Fitting a nanobody to the strands and helices of a DUF1491 protein

This site asks a binder to handle several kinds of chemistry at once. Its strands present greasy side chains beside backbone groups that can accept or donate hydrogen bonds, while basic and acidic residues lie nearby. Covering the nonpolar surface is attractive, but any polar group buried along the way needs a partner.

The target is a DUF1491 domain-containing protein from Novispirillum itersonii: MSELRLNSKLRVQALIRSCAARDVFAAVVTSGDPDRGAVLVKLNLFAEGCQVLVQGRTVEGVVHWRLGTGPAPVPEAEADAFIDRQRTYDEDLWVVELENPKAVFDLFVVED

The starting binder is a nanobody of 122 residues: QVQLVESGGGLVQAGASLRLSCAASGSISIDDANAVGWYRQAPGKQRELVAAIQIGIDDANYADSVKGRFTISRDRAKNMVYLQMNSLKPEDTAVYYCNFRVIKGSRRDDSWGQGTQVTVSS

A model of the two together, with the target as the first chain:
């Protein structure tokens, strides 16, 4: 079971490589626990604001994403405040920032 | 303050190789950045990512158009970033820019070099 799951570092690497393949810049802002760290993705839309995706898993272990700041973009300061609050509760979090990420939105299966 | 100086550009024939270098100077090292990399801009086109190293995970990523032909690397002791460009095509003609990116909370600092011209003739 655990052998079939990528660790957190490998999942972050795969995400960044997928972004680069579609000409979307991604950066690791905060490194988390390489094995089990949860991943936050900050979507920087610049003039349109920011969104934050929070990674979770279903009971079957399937990775899914939730909009932590709500369905509409928010100011960058609000997104950063949300991220800072999550890091206060969990020191093992990864934070990855994507710039102008519309070309990779289909990589994220967002749960309603 | 970080100052970046690119070198190694030039005029070459298709199929040739070039190695670009980026020297970083000032009070900050490569290891203080979140990402270091190379971008390029051809006339009349937007600046595009070529390759970057994610410092925190020590992993490189590439644009599809250069994957397998270009290799990014760094030398921590010399504070240098390199781009080995093999099997050059006329489509690789552009000004190549070195970039250091620091992201701390909402603060984002991009440092750019002045660029080095690469021209690939058929």
């Amino acid at each position: 079971m655990s052998e079939l799951r990528l660790n957190s570092k490998l999942r972050v690497q795969a995400l960044i490589r997928s972004c680069a393949a579609r000409d979307v810049f991604a950066a690791v802002v905060t490194s988390g626990d390489p094995d089990r760290g949860a991943v936050l993705v900050k979507l920087n839309l610049f003039a349109e604001g920011c969104q934050v995706l929070v990674q979770g898993r279903t009971v079957e272990g399937v990775v899914h994403w939730r909009l932590g700041t709500g369905p509409a973009p928010v100011p960058e300061a609000e997104a950063d405040a949300f991220i800072d609050r999550q890091r206060t509760y969990d020191e093992d979090l990864w934070v990855v920032e994507l710039e102008n990420p519309k070309a990779v939105f289909d990589l994220f299966v967002v749960e309603d | 303050q970080v100052q970046l100086v690119e070198s190694g550009g030039g005029l070459v024939q298709a199929g040739a190789s070039l190695r670009l270098s980026c020297a970083a100077s000032g009070s900050i090292s490569i290891d203080d950045a979140n990402a270091v990399g190379w971008y390029r801009q051809a006339p009349g086109k937007q600046r595009e990512l070529v390759a970057a190293i994610q410092i925190g995970i020590d992993d490189a990523n590439y644009a599809d158009s250069v994957k397998g032909r270009f290799t990014i690397s760094r030398d921590r002791a010399k504070n240098m970033v390199y781009l080995q460009m093999n099997s050059l095509k006329p489509e690789d003609t552009a000004v190549y820019y070195c970039n250091f990116r620091v992201i701390k909370g909402s603060r984002r600092d991009d440092s750019w070099g002045q660029g080095t011209q690469v021209t690939v003739s058929s």

Residues are numbered sequentially along each chain, with no antibody numbering scheme. Every structure and effect described here comes from a computer prediction, and none has been measured. Each design is compared with the template, the best design up to that point.

At the start, the binder's N34 in CDR1 and Q54 in CDR2 hydrogen-bond to the target's strand backbone. CDR2 also reaches the helix carrying target I16 and R17, while the binder's R101 and R108 in CDR3 meet target glutamates.

The first design, A60G in CDR2, leaves predicted binding essentially unchanged. The alanine only grazes the target's R17, as does the glycine, so the missing methyl group seems to have contributed little.

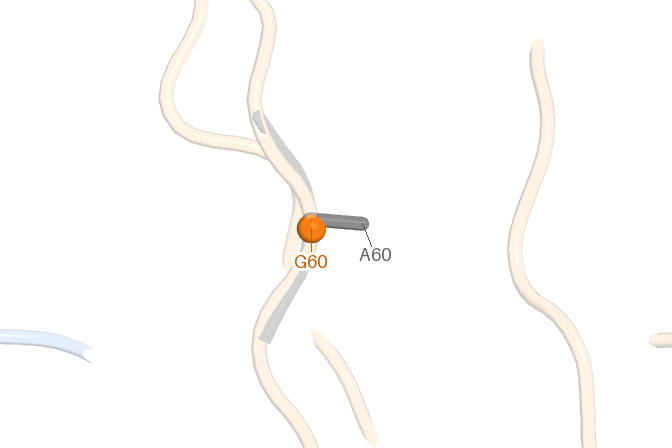
A60G, with the old side chain in gray and the new in orange; target residues, blue in these close-ups, are too distant to appear here. Here and below, any dashes link polar atoms that lie close in one sampled model; only those that persist from model to model count as bonds in the text.

With N34S+N61V+I103V, the modelled interface deteriorates sharply. In the template, N34 hydrogen-bonds to the backbone of target V28, N61 rests on the target helix at I16, R17 and A20, and I103 in CDR3 covers target V29. The variant cannot be placed reliably. Shorter side chains may fall short of their partners, but the three effects cannot be separated.

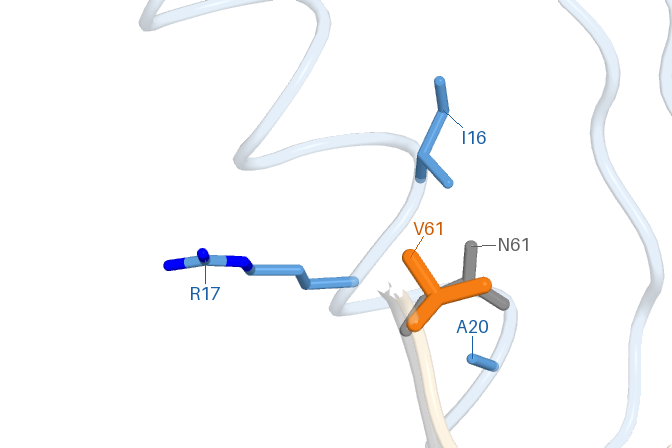
N61V beside target I16, R17 and A20.

I57D+I103N+S106H is much less likely to bind, by the model, and has no dependable position on the target. It replaces I57, which lies against target V28 and W94, and I103 with polar residues, and alters S106, which has a backbone hydrogen bond to target D80. Putting polar groups on greasy surface is a plausible cost, though no edit is tested alone.

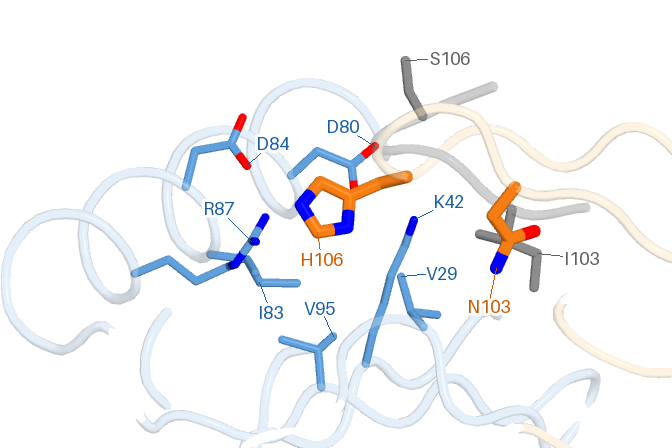
S106H and I103N laid onto the template's pose, near target V29, K42 and D80.

Q54L makes predicted binding far weaker. The glutamine touches target I16 and hydrogen-bonds to the backbone of target A26 and V28. Leucine is similar in size but has no amide, and the model finds no convincing complex with it. Those backbone groups probably need a polar partner.

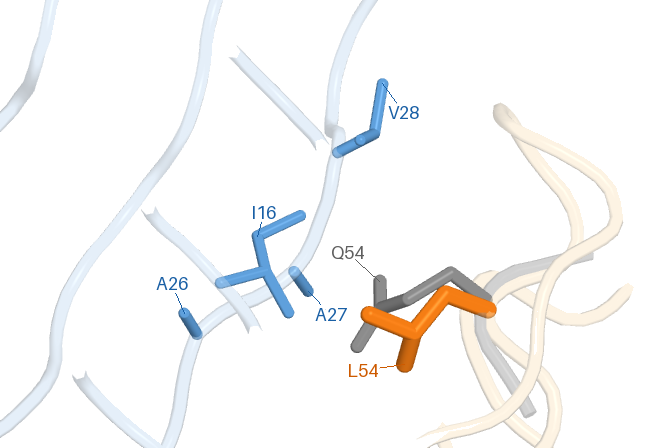
Q54L with target I16, A26, A27 and V28.

For N34D+G56H+A60L, predicted binding is greatly reduced and the binding mode becomes uncertain. Aspartate lacks the hydrogen bond donor that N34 can offer the backbone of target V28. The other edits add bulk where G56 and A60 only skim target S31 and R17. Any of the three could be responsible.

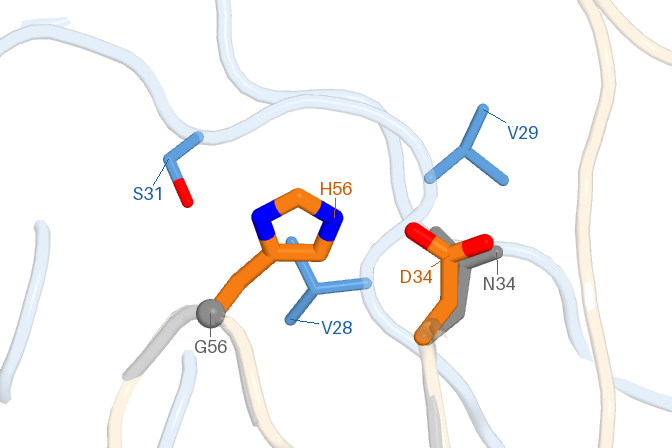
N34D and G56H near target V28, V29 and S31.

D59Y, in CDR2, leaves the modelled interface about as good as before. The aspartate touches target Q13 and forms a salt bridge with target R17. Tyrosine keeps the Q13 contact, hydrogen-bonds to R17 and also reaches target I16. Elsewhere, the binder's R108 loses both its salt bridge to target E76 and its closeness to the like-charged target K42. Gains and losses may cancel, and the template keeps D59.

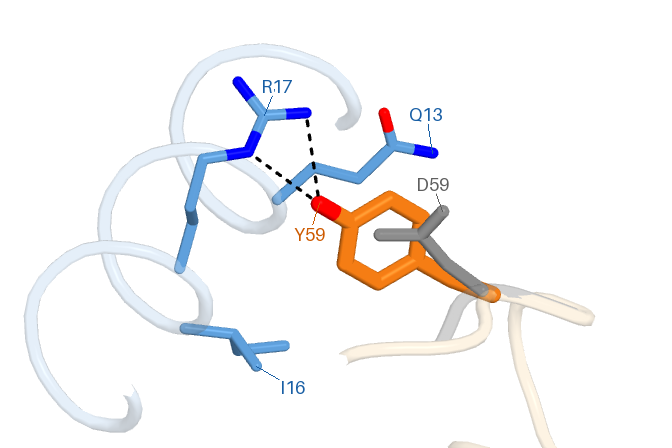
D59Y with target Q13, I16 and R17.

N34S+A35E+S106L is expected to hurt badly, and no trustworthy complex emerges. It removes the N34 amide, puts a charge where A35 brushes the ring of target F25, and makes position 106 greasy beside target D80. Every design that changes N34 has fared poorly, but always with other edits present, so the case against changing it is only suggestive.

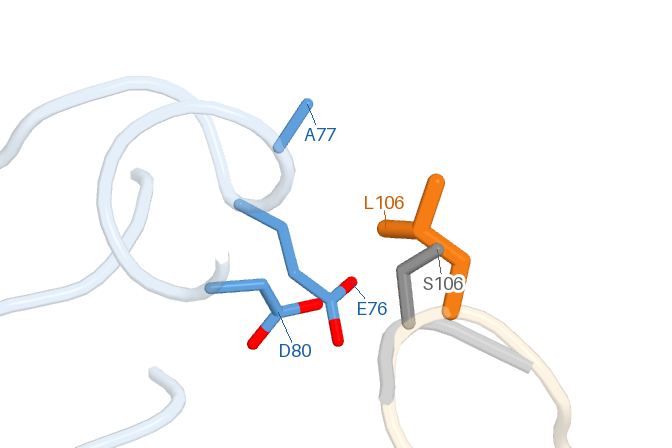
S106L near target E76, A77 and D80.

With I57F, predicted binding is much weaker. The isoleucine sits against target V28 and W94, whereas the phenylalanine variant has no reliable placement. Both residues are hydrophobic, which suggests that shape matters here and that a broad, rigid ring fits poorly.

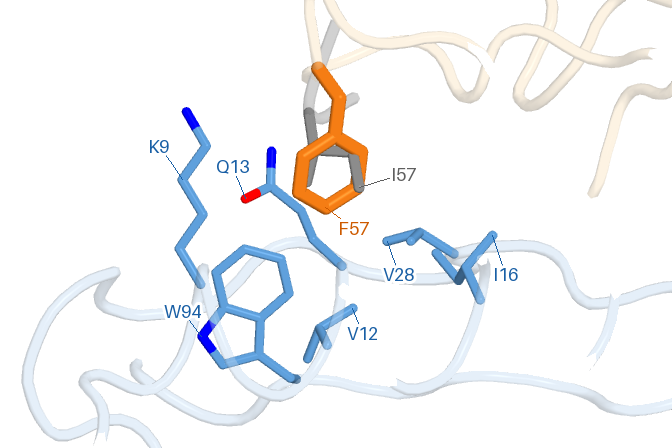
I57F among target K9, Q13, I16, V28 and W94.

G56L, in CDR2, improves the modelled interface greatly. Glycine has no side chain and makes only a glancing contact with target S31, while leucine lies across target V28 and T30. The binder's A35 also settles against target F25. The likely gain is the burial of strand surface that was left uncovered. This design becomes the template.

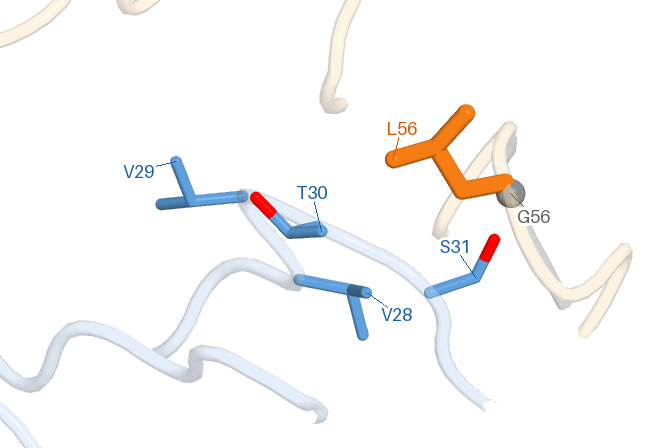
G56L with target V28, V29, T30 and S31.

S29G+V102L+K104R improves predicted binding. None of these positions, one in CDR1 and two in CDR3, touches the target consistently before or after. Elsewhere, the binder's L56 extends its contact to target V29, and D59 gains a hydrogen bond to target Q13. The loops may be settling differently, but the contacts do not show which edit matters. All three are carried forward.

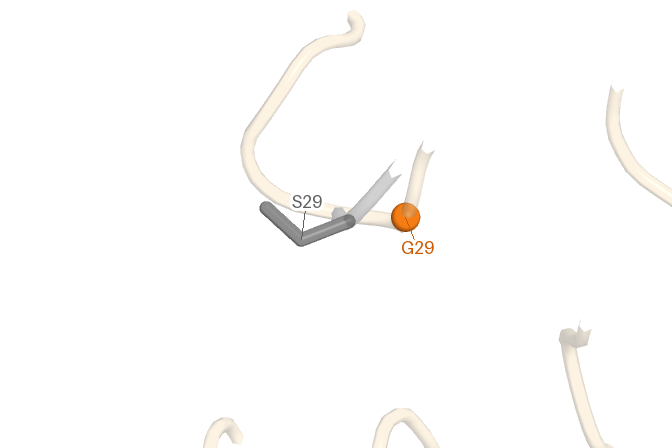
S29G, with no target residue close enough to be drawn.

I57V is far less likely to bind, by the model. Valine is just one carbon smaller than the isoleucine that meets target V28 and W94, yet the model can no longer settle on a complex. Since a larger ring is also poorly tolerated, this spot appears to demand a close fit.

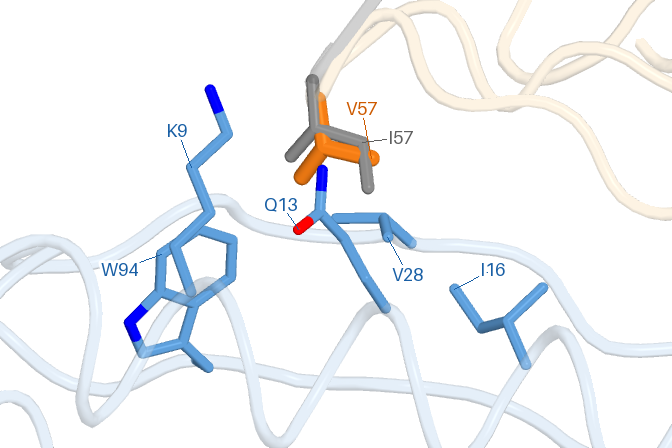
I57V laid onto the template's pose, near target I16, V28 and W94.

After S106K, predicted binding is about the same. In the current template, the serine touches target E76 and has its backbone hydrogen bond to target D80. Lysine might seem suited to these acids, but it makes no lasting contact, and the binder's A35 loses touch with target F25. The contacts do not explain why these losses cost so little. The template keeps S106.

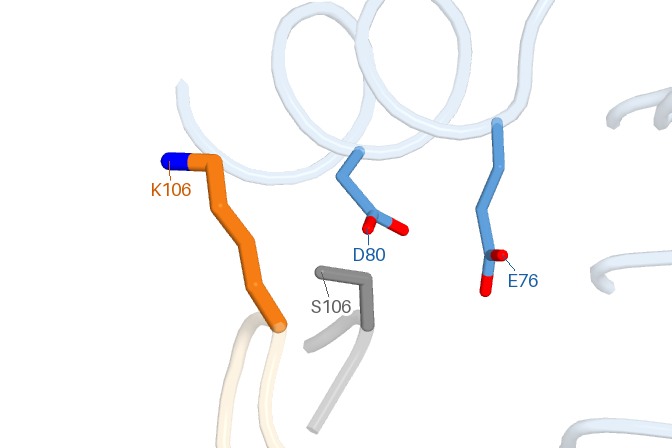
S106K near target E76 and D80.

A35V, in CDR1, gives stronger predicted binding. Alanine contacts only target F25, while valine also reaches target A27, probably filling a small nonpolar gap. The gain comes even though the binder's framework L49 loses its contacts with target A20 and D23, and N61 loses target I16. V35 joins the template.

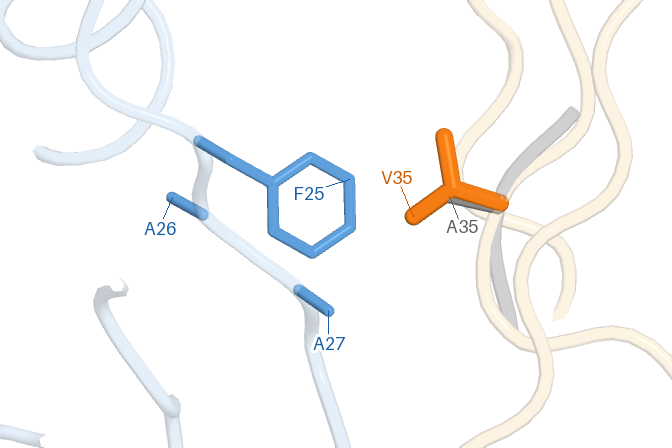
A35V with target F25, A26 and A27.

R108P is expected to hurt. The arginine forms salt bridges with target E76, E97 and E99, despite lying near the positive target K42. Proline makes no sustained contact, and the binder's S106 loses target E76, although R104 now touches target V29. The lost charge pairing is the likely cause, and proline may also reshape CDR3.

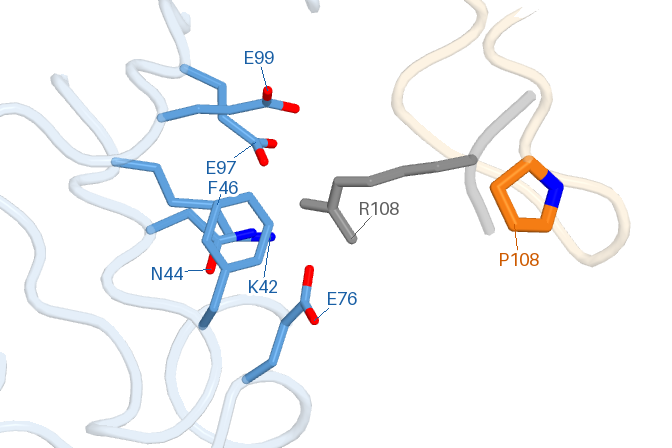
R108P near target K42, E76, E97 and E99.

With Q54V, the modelled interface deteriorates severely and the binder's position becomes unclear. Like leucine, valine cannot replace the glutamine's hydrogen bonds to the backbone of target A26 and V28. Two nonpolar residues of different sizes now give the same result, which points to the amide as the important feature.

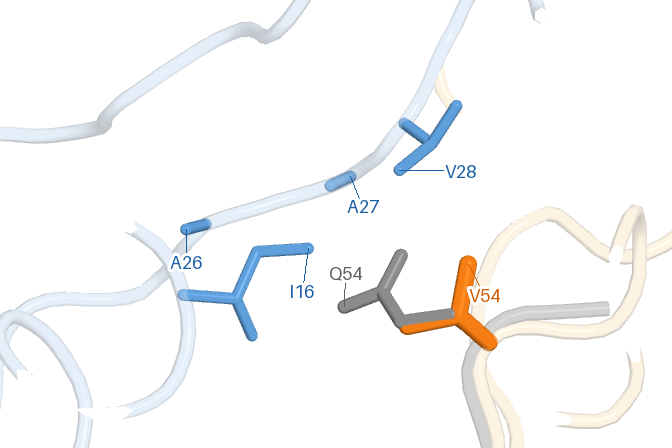
Q54V laid onto the template's pose, beside target I16, A26, A27 and V28.

L56I leaves predicted binding roughly unchanged. Leucine covers target V28, V29 and T30, and isoleucine keeps the two valines while trading T30 for S31. This position seems less particular about branching, provided the strand is covered. The template keeps L56.

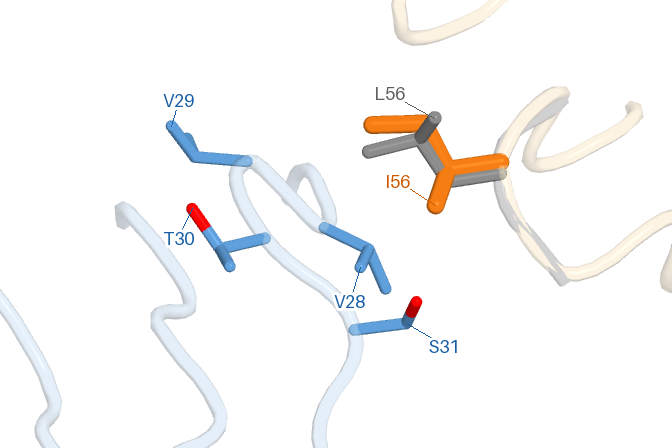
L56I with target V28, V29, T30 and S31.

The best design overall is therefore S29G+A35V+G56L+V102L+K104R, which is predicted to bind far more strongly than the start and has a confidently modelled interface.

Its sequence is: QVQLVESGGGLVQAGASLRLSCAASGSIGIDDANVVGWYRQAPGKQRELVAAIQILIDDANYADSVKGRFTISRDRAKNMVYLQMNSLKPEDTAVYYCNFRLIRGSRRDDSWGQGTQVTVSS

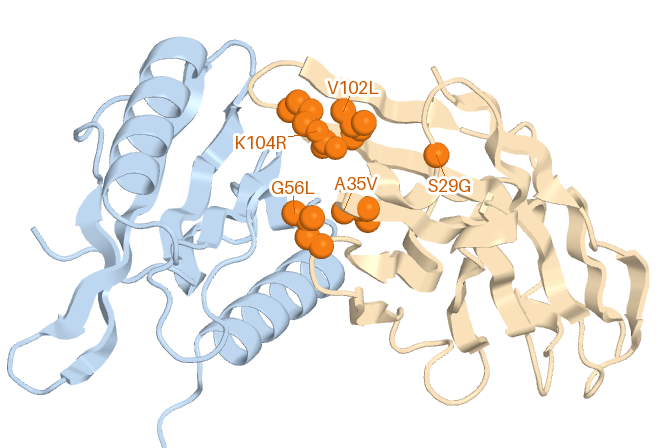
The final complex, with the target in pale blue, the binder in pale orange and the side chains that differ from the start as orange spheres.

The predictions favor a binder that covers the target's surface from F25 to T30 with well-fitted aliphatic side chains while satisfying its backbone. On the binder, that means valine at 35 against target F25 and A27, leucine or isoleucine at 56 over target V28 and V29, and isoleucine at 57 against target V28 and W94. Glutamine at 54 supplies the backbone hydrogen bonds, supported by asparagine at 34, for which the evidence is less direct.

Around this core, the predictions favor keeping the binder's R108 among the target's glutamates. R101 also pairs with target E99, though it is never varied, and binder positions 59, 60 and 106 each tolerate a substitution without gaining from it. The changes to avoid are a nonpolar residue at 54, a smaller or aromatic one at 57, and proline at 108.